# Designing an antibody Fv against a CPCC family cysteine-rich protein

The binding site on this CPCC family cysteine-rich protein from Bacillota mixes acidic loops and exposed backbone with aromatic and aliphatic side chains. A binder has to cover the nonpolar patches while compensating the neighboring polar groups for the water it displaces. All complexes described here are computer models, and their binding outcomes are predicted rather than measured.

Target sequence: MTKLRDRTLFTTQQKPIKCPVCGEEYVDKYSICSICNWENDPVQLWKPDTRGGANHMSLSEAREAWKKGEPIT

Starting Fv: VH: QVQLVESGPALVKPTQTLTLTCSFSGFSLSDFRVQDSWIRQPPGKALEWLALIGYNDRKSYSSSLKTRLTISKDTSKSQVVLTMTNMDPVDTATYYCARFSIGQGGGGARFDLWGRGTLVTVSS VL: QPVLTQPPSASGTPGQRVTISCSGSSSNIEYSSVSWYQQVPGTAPKLLIYGNSNRASGVPDRFSGSKSATSASLAISGLQSEDEADYYCAALDSIVKGETVFGGGTKLTVL

Modelled complex:
């Protein structure tokens, strides 16, 4: 159920969302957050453990790196 | 004591370059939750944001002033420096250093600590 | 010209509720949380509200904030004489990433 709801939300996203890493700034699809440098890749948003999208790190890894003050790549 | 202190006050002539230093105490510029911003206020007028520098040297500038502004930091000295070129009498204002806090939820701008401000006068 | 529009002044009598509006657009308030600052003349601004509705530490609960679409509002209930100050709203810009935009300020007079 969560995956279906997330997939539906993902495929209908046409408005900016809060950066999924830092939450400080709104980002469009494929936009780069000016605060934390995460690129809002829809695939990595949908599949948060996927590495090697627009970002080298997965979304899960980027969230942990952000908590530790480490660079997001 | 957690505080920010701007250098100055300053008197500059038109066309000169203004250099302002913000000195930090009681917290570290290497803390990723801390970013620094400069905000000015002409006498009797509104606040105007100028620039922001993040923990990893990411920089943002006012779109109207960006060709005149440079922000940098020296973590070892606990200082942030703003320069503004080609000063004009309309740039006369109180200049504030302010801490932009992140990572505490809510999003958006959160200037939770301000210096006392420093008066910069640009005389003809 | 400030990007966010606030009324230049507001007034109330002690004990009353006053509201201060902050009007923006899809270029700022629609896609940014709003913060509010109090400035007593001759002093630096002080954070009152962040994240649309969260009170900063030490701010009395008679101060509240809200946001709807492209507008935000600061409400002060139980108005007191020490509330006489200038009030500014702020948001992040949606077009120029990383830029903060302020309202023009509202001078609140307590009658």
């Amino acid at each position: 159920m969560t995956k279906l709801r997330d997939r539906t939300l993902f495929t209908t996203q046409q408005k900016p969302i809060k950066c999924p890493v830092c939450g400080e700034e709104y980002v469009d699809k494929y936009s780069i957050c000016s605060i934390c440098n995460w690129e809002n890749d829809p695939v990595q948003l949908w599949k948060p453990d996927t590495r090697g999208g627009a970002n080298h790190m997965s979304l899960s890894e980027a969230r942990e790196a952000w908590k530790k003050g480490e660079p997001i790549t | 004591q957690v505080q920010l202190v701007e250098s100055g006050p300053a008197l500059v002539k038109p066309t000169q370059t203004l250099t302002l230093t913000c000195s930090f105490s009681g917290f570290s510029l290497s803390d990723f939750r801390v970013q620094d911003s400069w905000i000015r206020q002409p006498p009797g007028k509104a606040l105007e944001w100028l620039a922001l520098i993040g923990y990893n040297d990411r920089k943002s500038y006012s779109s109207s002033l960006k060709t005149r502004l440079t922000i940098s930091k020296d973590t070892s000295k606990s200082q942030v420096v703003l320069t503004m070129t080609n000063m004009d009498p309309v740039d006369t204002a109180t200049y504030y250093c302010a801490r932009f806090s992140i990572g505490q939820g809510g999003g958006g701008a959160r200037f939770d600590l301000w210096g006392r401000g420093t008066l910069v006068t640009v005389s003809s | 010209q400030p990007v966010l529009t606030q009324p230049p002044s507001a007034s109330g009598t002690p004990g009353q509720r006053v509201t201060i509006s902050c009007s923006g657009s899809s270029s700022n308030i629609e896609y940014s949380s709003v913060s509010w600052y109090q400035q007593v003349p001759g002093t630096a601004p002080k954070l009152l509200i962040y994240g649309n509705s969260n009170r900063a530490s030490g701010v009395p609960d008679r101060f509240s904030g809200s946001k709807s679409a492209t507008s935000a509002s600061l409400a002060i209930s139980g108005l007191q004489s020490e509330d006489e100050a200038d009030y500014y709203c702020a948001a992040l810009d949606s077009i120029v990433k990383g830029e903060t935009v302020f309202g023009g300020g509202t001078k609140l007079t307590v009658l």

Numbering runs sequentially along each chain and follows no antibody scheme. At the start, heavy-chain Phe32 and Tyr55 rest on target Trp66, CDR-H3 meets target Glu24, and the light chain lies against target Pro16, Glu25 and Tyr26. Each variant is built on and compared with the incumbent, the best design so far.

## CDR-H1 and the target's Trp66 patch

Heavy-chain Phe32→Ile / light-chain Asp93→Gly gives a predicted gain and becomes the incumbent. Heavy-chain Ile32 covers target Trp66 and Gly69 as the phenylalanine did, and light-chain position 93 has no stable contact in either form. The differences lie elsewhere. Heavy-chain Arg33 now lies against target Trp66 and hydrogen-bonds to its backbone, and heavy-chain Gly107 pairs with the backbone of target Gly23, while some CDR-H3 and CDR-L3 contacts along target Glu24 to Tyr26 disappear. The smaller isoleucine may make room for the arginine, but the two substitutions cannot be credited separately.

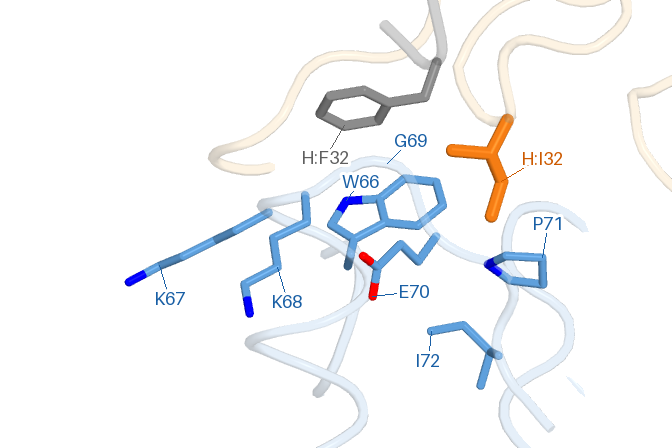
Heavy-chain Phe32→Ile near target Trp66 and Gly69, with the old side chain gray, the new one orange and target residues blue. Dashes in these pictures mark polar contacts in a single prediction; the text follows the consensus of the predictions, so the two can differ.

For heavy-chain Arg33→Lys / heavy-chain Gly106→Tyr / light-chain Ser32→Glu, the predicted effect is strongly negative. The model cannot place this variant reliably, so only the old contacts offer clues. Lysine keeps the charge but lacks the flat guanidinium group that may suit target Trp66. The tyrosine adds bulk where glycine skimmed target Cys22 to Glu24, and the glutamate brings negative charge toward an acidic region. Any of these could contribute.

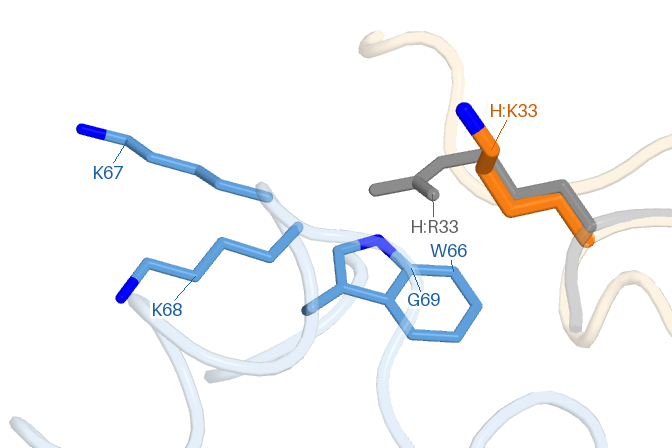
Heavy-chain Arg33→Lys near target Trp66 and Lys67, with the variant laid onto the earlier design's pose.

Heavy-chain Ile32→Val / heavy-chain Arg33→Gly / light-chain Ser32→Ala is predicted to destabilize the complex severely. Again the binding geometry is uncertain. Both heavy-chain substitutions remove material that covered target Trp66, and glycine has no side chain to reach its backbone. The light-chain serine only grazed target Tyr26, which makes it a less likely cause.

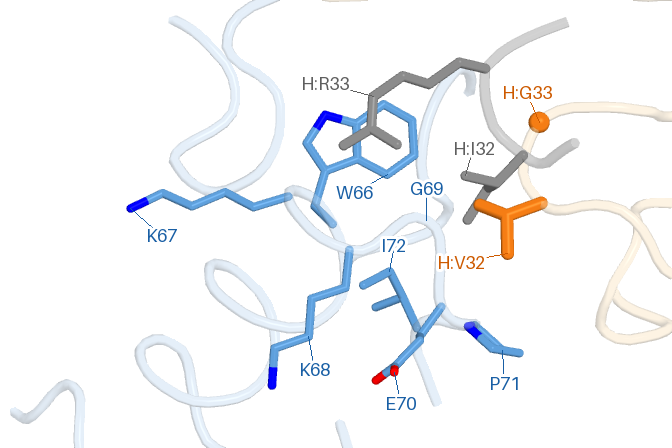
Heavy-chain Ile32→Val / Arg33→Gly beside target Trp66, Gly69 and Pro71.

## The CDR3 loops and the target's acidic stretch

A predicted loss follows from heavy-chain Gln104→Glu / heavy-chain Ala109→Pro / light-chain Glu30→Leu / light-chain Leu92→Arg. Light-chain Arg92 keeps the leucine's contact with target Ile35 and adds a salt bridge to target Glu25. However, proline has no amide hydrogen, and the backbone hydrogen bond from heavy-chain position 109 to target Glu24 goes, along with that from heavy-chain Gly108. Heavy-chain Glu104 sits at the edge of the same target glutamate, and light-chain Leu30 makes no lasting contact. Disruption of CDR-H3 may outweigh the new ion pair.

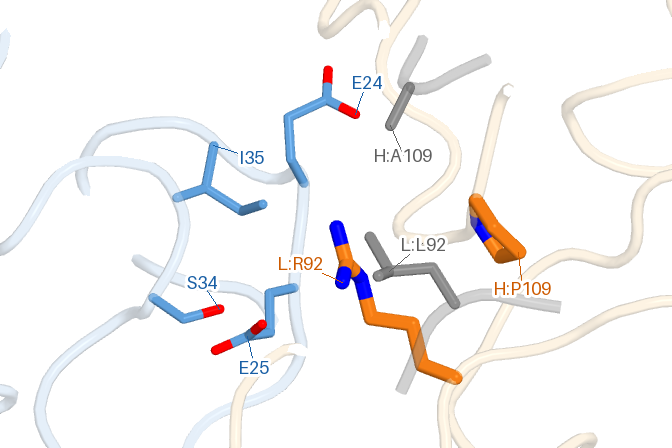
Light-chain Leu92→Arg / heavy-chain Ala109→Pro with target Glu24, Glu25 and Ile35.

Heavy-chain Arg33→Gly / Tyr55→Val / Gly106→Ala / Gly107→Ser produces a large predicted loss. No dependable model of the complex emerges. The substitutions remove the arginine from target Trp66 and the aromatic ring from target Pro71. They also add side chains to a glycine run whose backbone bonded to target Gly23 and Glu24, possibly restricting the conformations it needs.

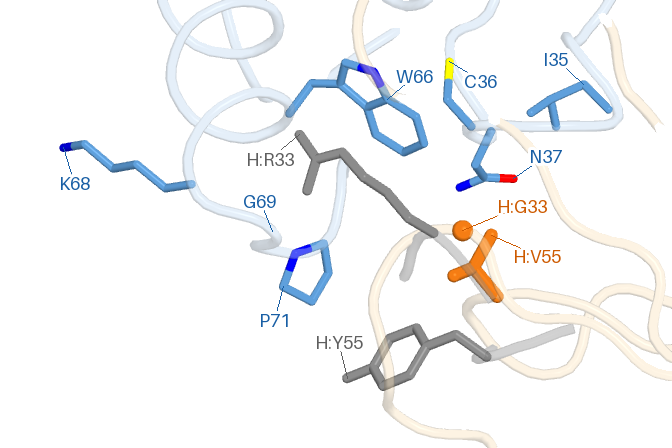
Heavy-chain Tyr55→Val / Arg33→Gly near target Trp66 and Pro71.

The predicted effect of heavy-chain Gly105→Leu alone is positive, and this variant takes over as incumbent. Neither residue holds a persistent contact with the target, and heavy-chain Gly107 loses its hydrogen bonds to target Gly23 and Glu24. The contacts do not explain the gain.

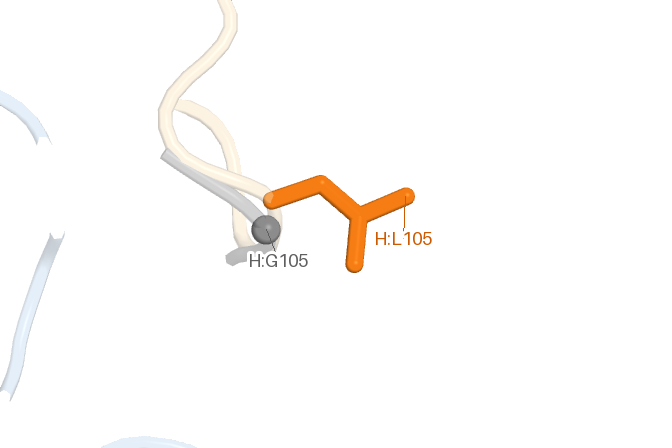
Heavy-chain Gly105→Leu, with no target residue near enough to be drawn.

Light-chain Val96→Ser leaves predicted binding essentially unchanged, so the incumbent stays. Neither side chain engages the target consistently. Heavy-chain Gly107 recovers its bond to target Glu24, while light-chain Lys97 and Gly98 let go of target Glu25, changes that may offset each other.

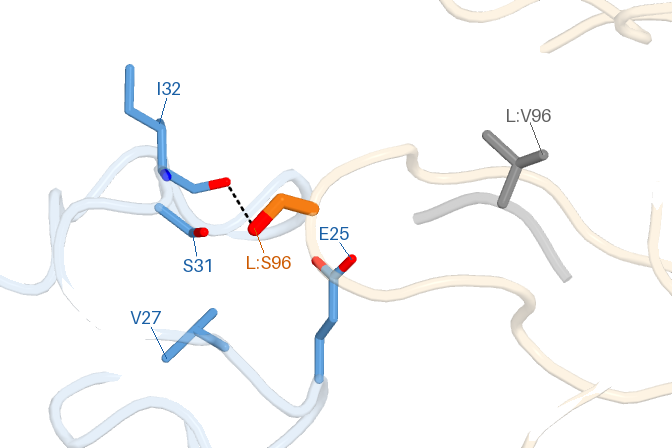
Light-chain Val96→Ser near target Glu25, Ser31 and Ile32, with the old binder laid onto the new pose.

## Around target Ile35

Heavy-chain Phe100→Ile is predicted to destabilize the complex. The phenylalanine just reached target Ile35, and the isoleucine does not. Heavy-chain Gln35, Gly106 and Gly107 gain hydrogen bonds to the target, but light-chain Lys97 and Gly98 lose target Glu25. The ring may help support the surrounding loops, an inference that its slight target contact cannot confirm.

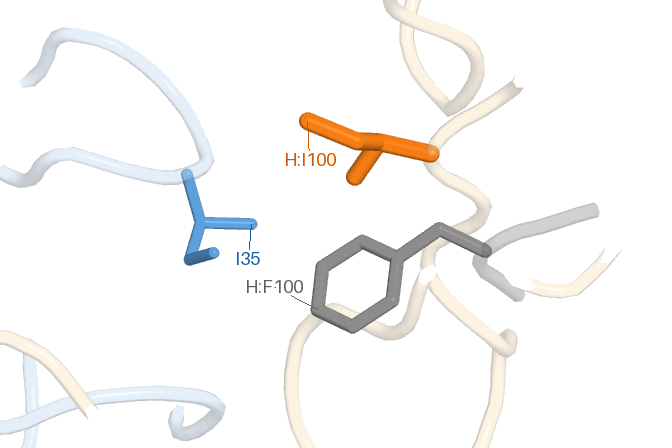
Heavy-chain Phe100→Ile beside target Ile35.

With heavy-chain Asp31→Asn / Gln35→Arg / Asp36→Val comes a predicted gain, and all three substitutions are carried forward. Where the glutamine only brushed target Ile35, the longer arginine hydrogen-bonds to its backbone. Heavy-chain Gly106 and Gly107 also form backbone bonds to target Glu24. Heavy-chain positions 31 and 36 have no regular target contact before or after, although removing their negative charges could ease the approach to an acidic site. The share of each substitution is unknown.

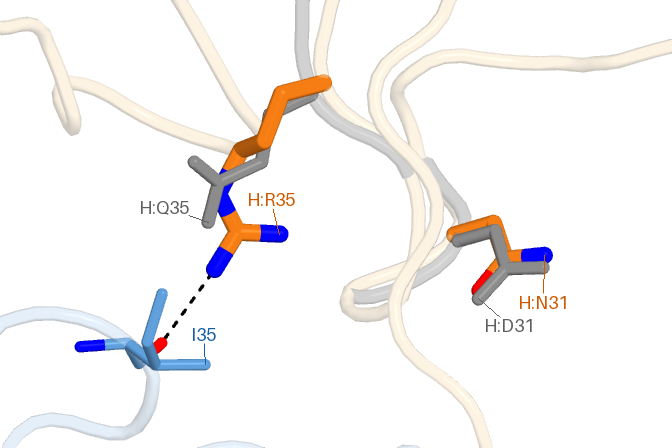
Heavy-chain Gln35→Arg / Asp31→Asn, shown with target Ile35.

## CDR-L3 and CDR-H3 along the target's loops

Heavy-chain Leu105→Gly / light-chain Leu92→Arg / light-chain Ser94→Pro / light-chain Val96→Ser is predicted to stabilize the complex and replaces the incumbent. Light-chain Arg92 trades the leucine's contact with target Ile35 for a salt bridge to target Glu25 and a hydrogen bond to target Ser34. Light-chain Ser96 bonds to target Ser31 and takes over the backbone of target Ile32 from light-chain Lys97. The unchanged light-chain Ile95 settles onto target Pro16, Tyr26 and Val27.

Light-chain Pro94 stays clear of the target but may shape the loop, and the reversion at heavy-chain position 105 gives up only a marginal contact with target Cys22. Since the serine was neutral alone and the arginine appeared earlier in a losing variant, the benefit probably depends on context.

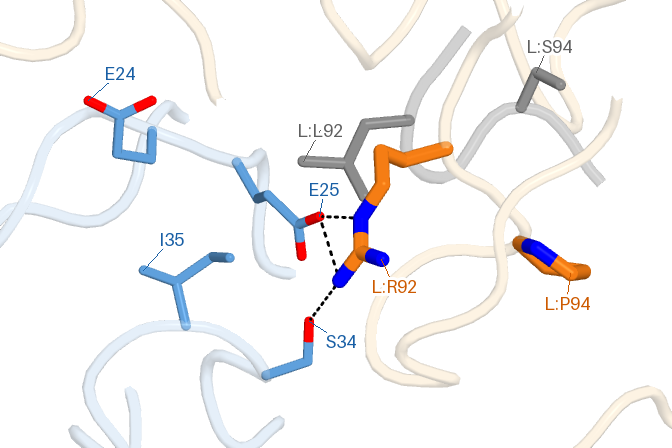
Light-chain Leu92→Arg / Ser94→Pro with target Glu25, Ser34 and Ile35.

For heavy-chain Gln104→Asp / heavy-chain Gly106→Asp / light-chain Ile95→Ala, the result is a predicted loss. Heavy-chain Asp106 puts a carboxylate near target Glu24, where the glycine had offered a backbone hydrogen bond. Light-chain Ala95 touches target Glu25 but no longer covers target Pro16 or Tyr26 to Asp28, and light-chain Ser96 loses its hydrogen bonds. Repulsion and reduced burial plausibly outweigh the new backbone bonds from heavy-chain Asp104 and Gly105 to target Glu24.

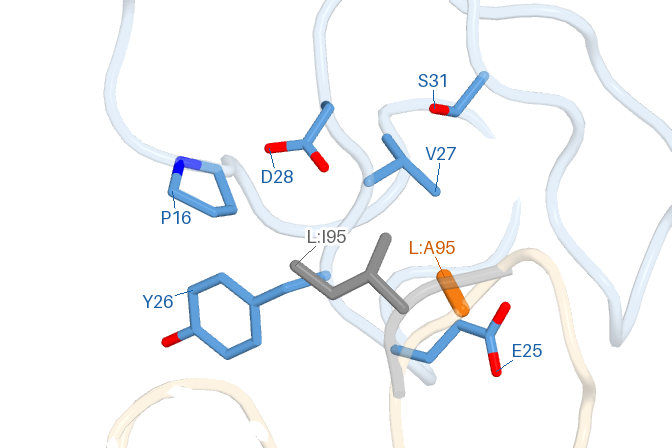
Light-chain Ile95→Ala near target Pro16, Glu25, Tyr26 and Val27.

## The target's C-terminal patch and neighboring loops

Heavy-chain Arg33→Asn / Tyr55→Trp has a strongly negative predicted effect. Neither new residue keeps a stable contact, so their holds on target Trp66 and Pro71 are gone. The Fv shifts, and light-chain Ile95 and Ser96 lose target Tyr26 and Ser31. Asparagine may be too short and tryptophan too bulky for the earlier arrangement.

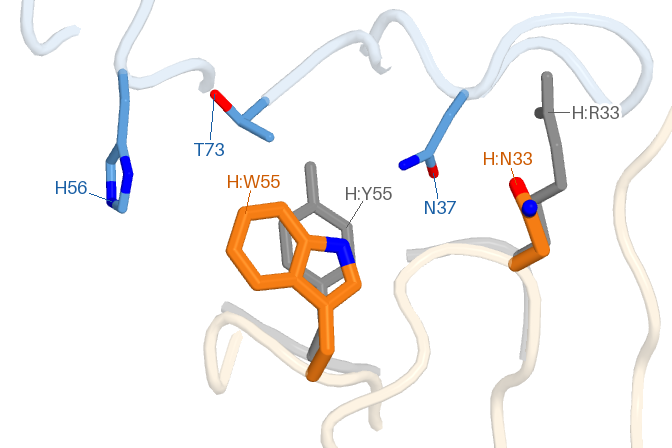
Heavy-chain Tyr55→Trp / Arg33→Asn with target Asn37, His56 and Thr73, the old binder laid onto the new pose.

Heavy-chain Gln104→Arg / Gly105→Ser / Ala109→Val is predicted to be about neutral and is not adopted. Heavy-chain Val109 exchanges the alanine's backbone bond to target Glu24 for packing against target Glu24 and Ile35, possibly an even trade. Heavy-chain Arg104 has no sustained contact, and Ser105 only skirts the target glutamate.

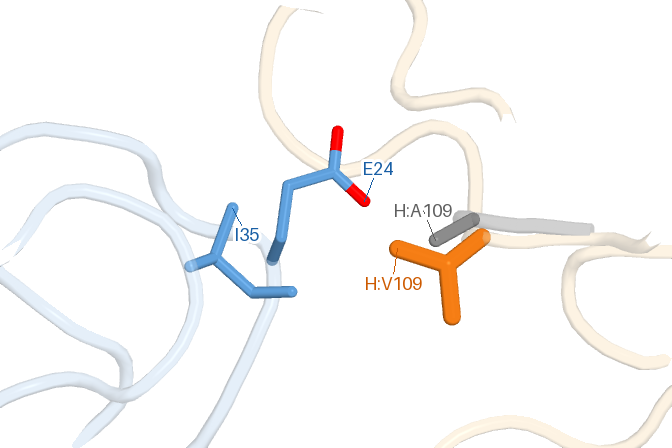
Heavy-chain Ala109→Val next to target Glu24 and Ile35.

On its own, heavy-chain Arg33→Trp brings a predicted loss. The indole packs against target Trp66 and Gly69, but the hydrogen bond to the Trp66 backbone is missing. This isolated substitution suggests that nonpolar coverage cannot fully replace the arginine's hydrogen bonding and charge.

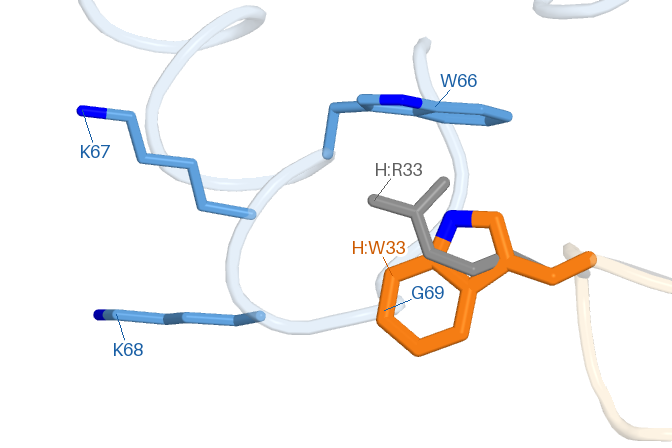
Heavy-chain Arg33→Trp beside target Trp66 and Gly69.

Heavy-chain Arg33→Leu / heavy-chain Ile102→Ala / light-chain Arg92→Tyr is predicted to destabilize the complex greatly. Heavy-chain Leu33 touches target Trp66 without bonding to it, and heavy-chain Ala102 no longer reaches target Ile35. Light-chain Tyr92 packs against that isoleucine and hydrogen-bonds to target Glu25, but cannot form the salt bridge. Light-chain Ile95 also leaves target Pro16, Tyr26 and Val27. New heavy-chain contacts, including one from Gln104 to the target Trp66 backbone, apparently fail to compensate.

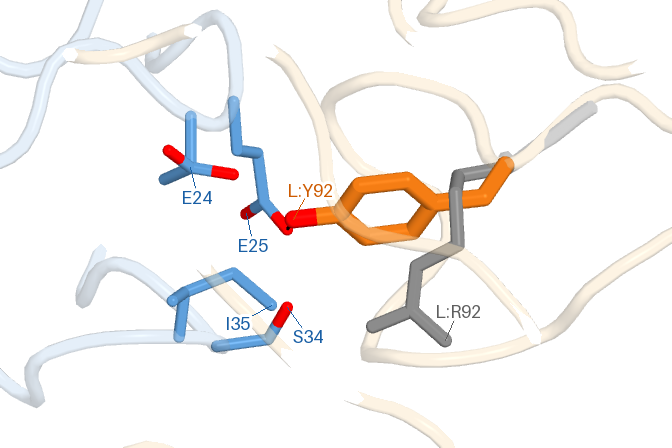
Light-chain Arg92→Tyr with target Glu25, Ser34 and Ile35.

## The complete interface

The best design overall carries heavy-chain Asp31→Asn / Phe32→Ile / Gln35→Arg / Asp36→Val and light-chain Leu92→Arg / Asp93→Gly / Ser94→Pro / Val96→Ser. It shows a large predicted gain over the start, and its interface is modeled with confidence.

Final Fv: VH: QVQLVESGPALVKPTQTLTLTCSFSGFSLSNIRVRVSWIRQPPGKALEWLALIGYNDRKSYSSSLKTRLTISKDTSKSQVVLTMTNMDPVDTATYYCARFSIGQGGGGARFDLWGRGTLVTVSS VL: QPVLTQPPSASGTPGQRVTISCSGSSSNIEYSSVSWYQQVPGTAPKLLIYGNSNRASGVPDRFSGSKSATSASLAISGLQSEDEADYYCAARGPISKGETVFGGGTKLTVL

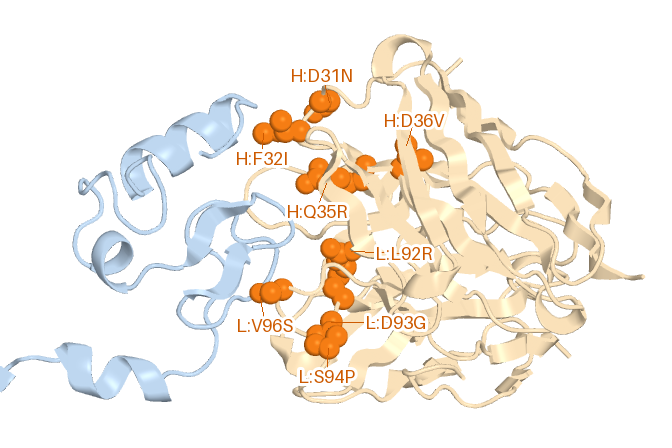
The whole final complex, with the target pale blue, the binder pale orange and the side chains that differ from the start as orange spheres.

## What the predictions favor

At target Trp66, the predictions favor heavy-chain Arg33, which combines packing with a backbone hydrogen bond. Every variant replacing it is predicted to bind less well, though only tryptophan was tested alone. Nonpolar surface surrounds it in the favored design, with heavy-chain Ile32 and Ile102 also on target Trp66 and heavy-chain Tyr55 on target Pro71. Long hydrogen-bond donors, heavy-chain Arg35 and Arg58, reach the target Ile35 backbone and target Asn37.

The target's adjacent glutamates are met differently. Target Glu24 takes backbone hydrogen bonds from heavy-chain Gly106 to Ala109, while target Glu25 pairs with the positive charge of light-chain Arg92. Light-chain Tyr31 and Ile95 provide bulky cover for target Pro16 and Tyr26, and the small hydroxyl side chain of light-chain Ser96 fits beside target Ser31 and Ile32.

The predictions argue against shrinking heavy-chain Phe100 to isoleucine. With less certainty, because these substitutions came in groups, they also disfavor acidic residues near target Glu24, proline at heavy-chain position 109, and alanine in place of heavy-chain Ile102 or light-chain Ile95.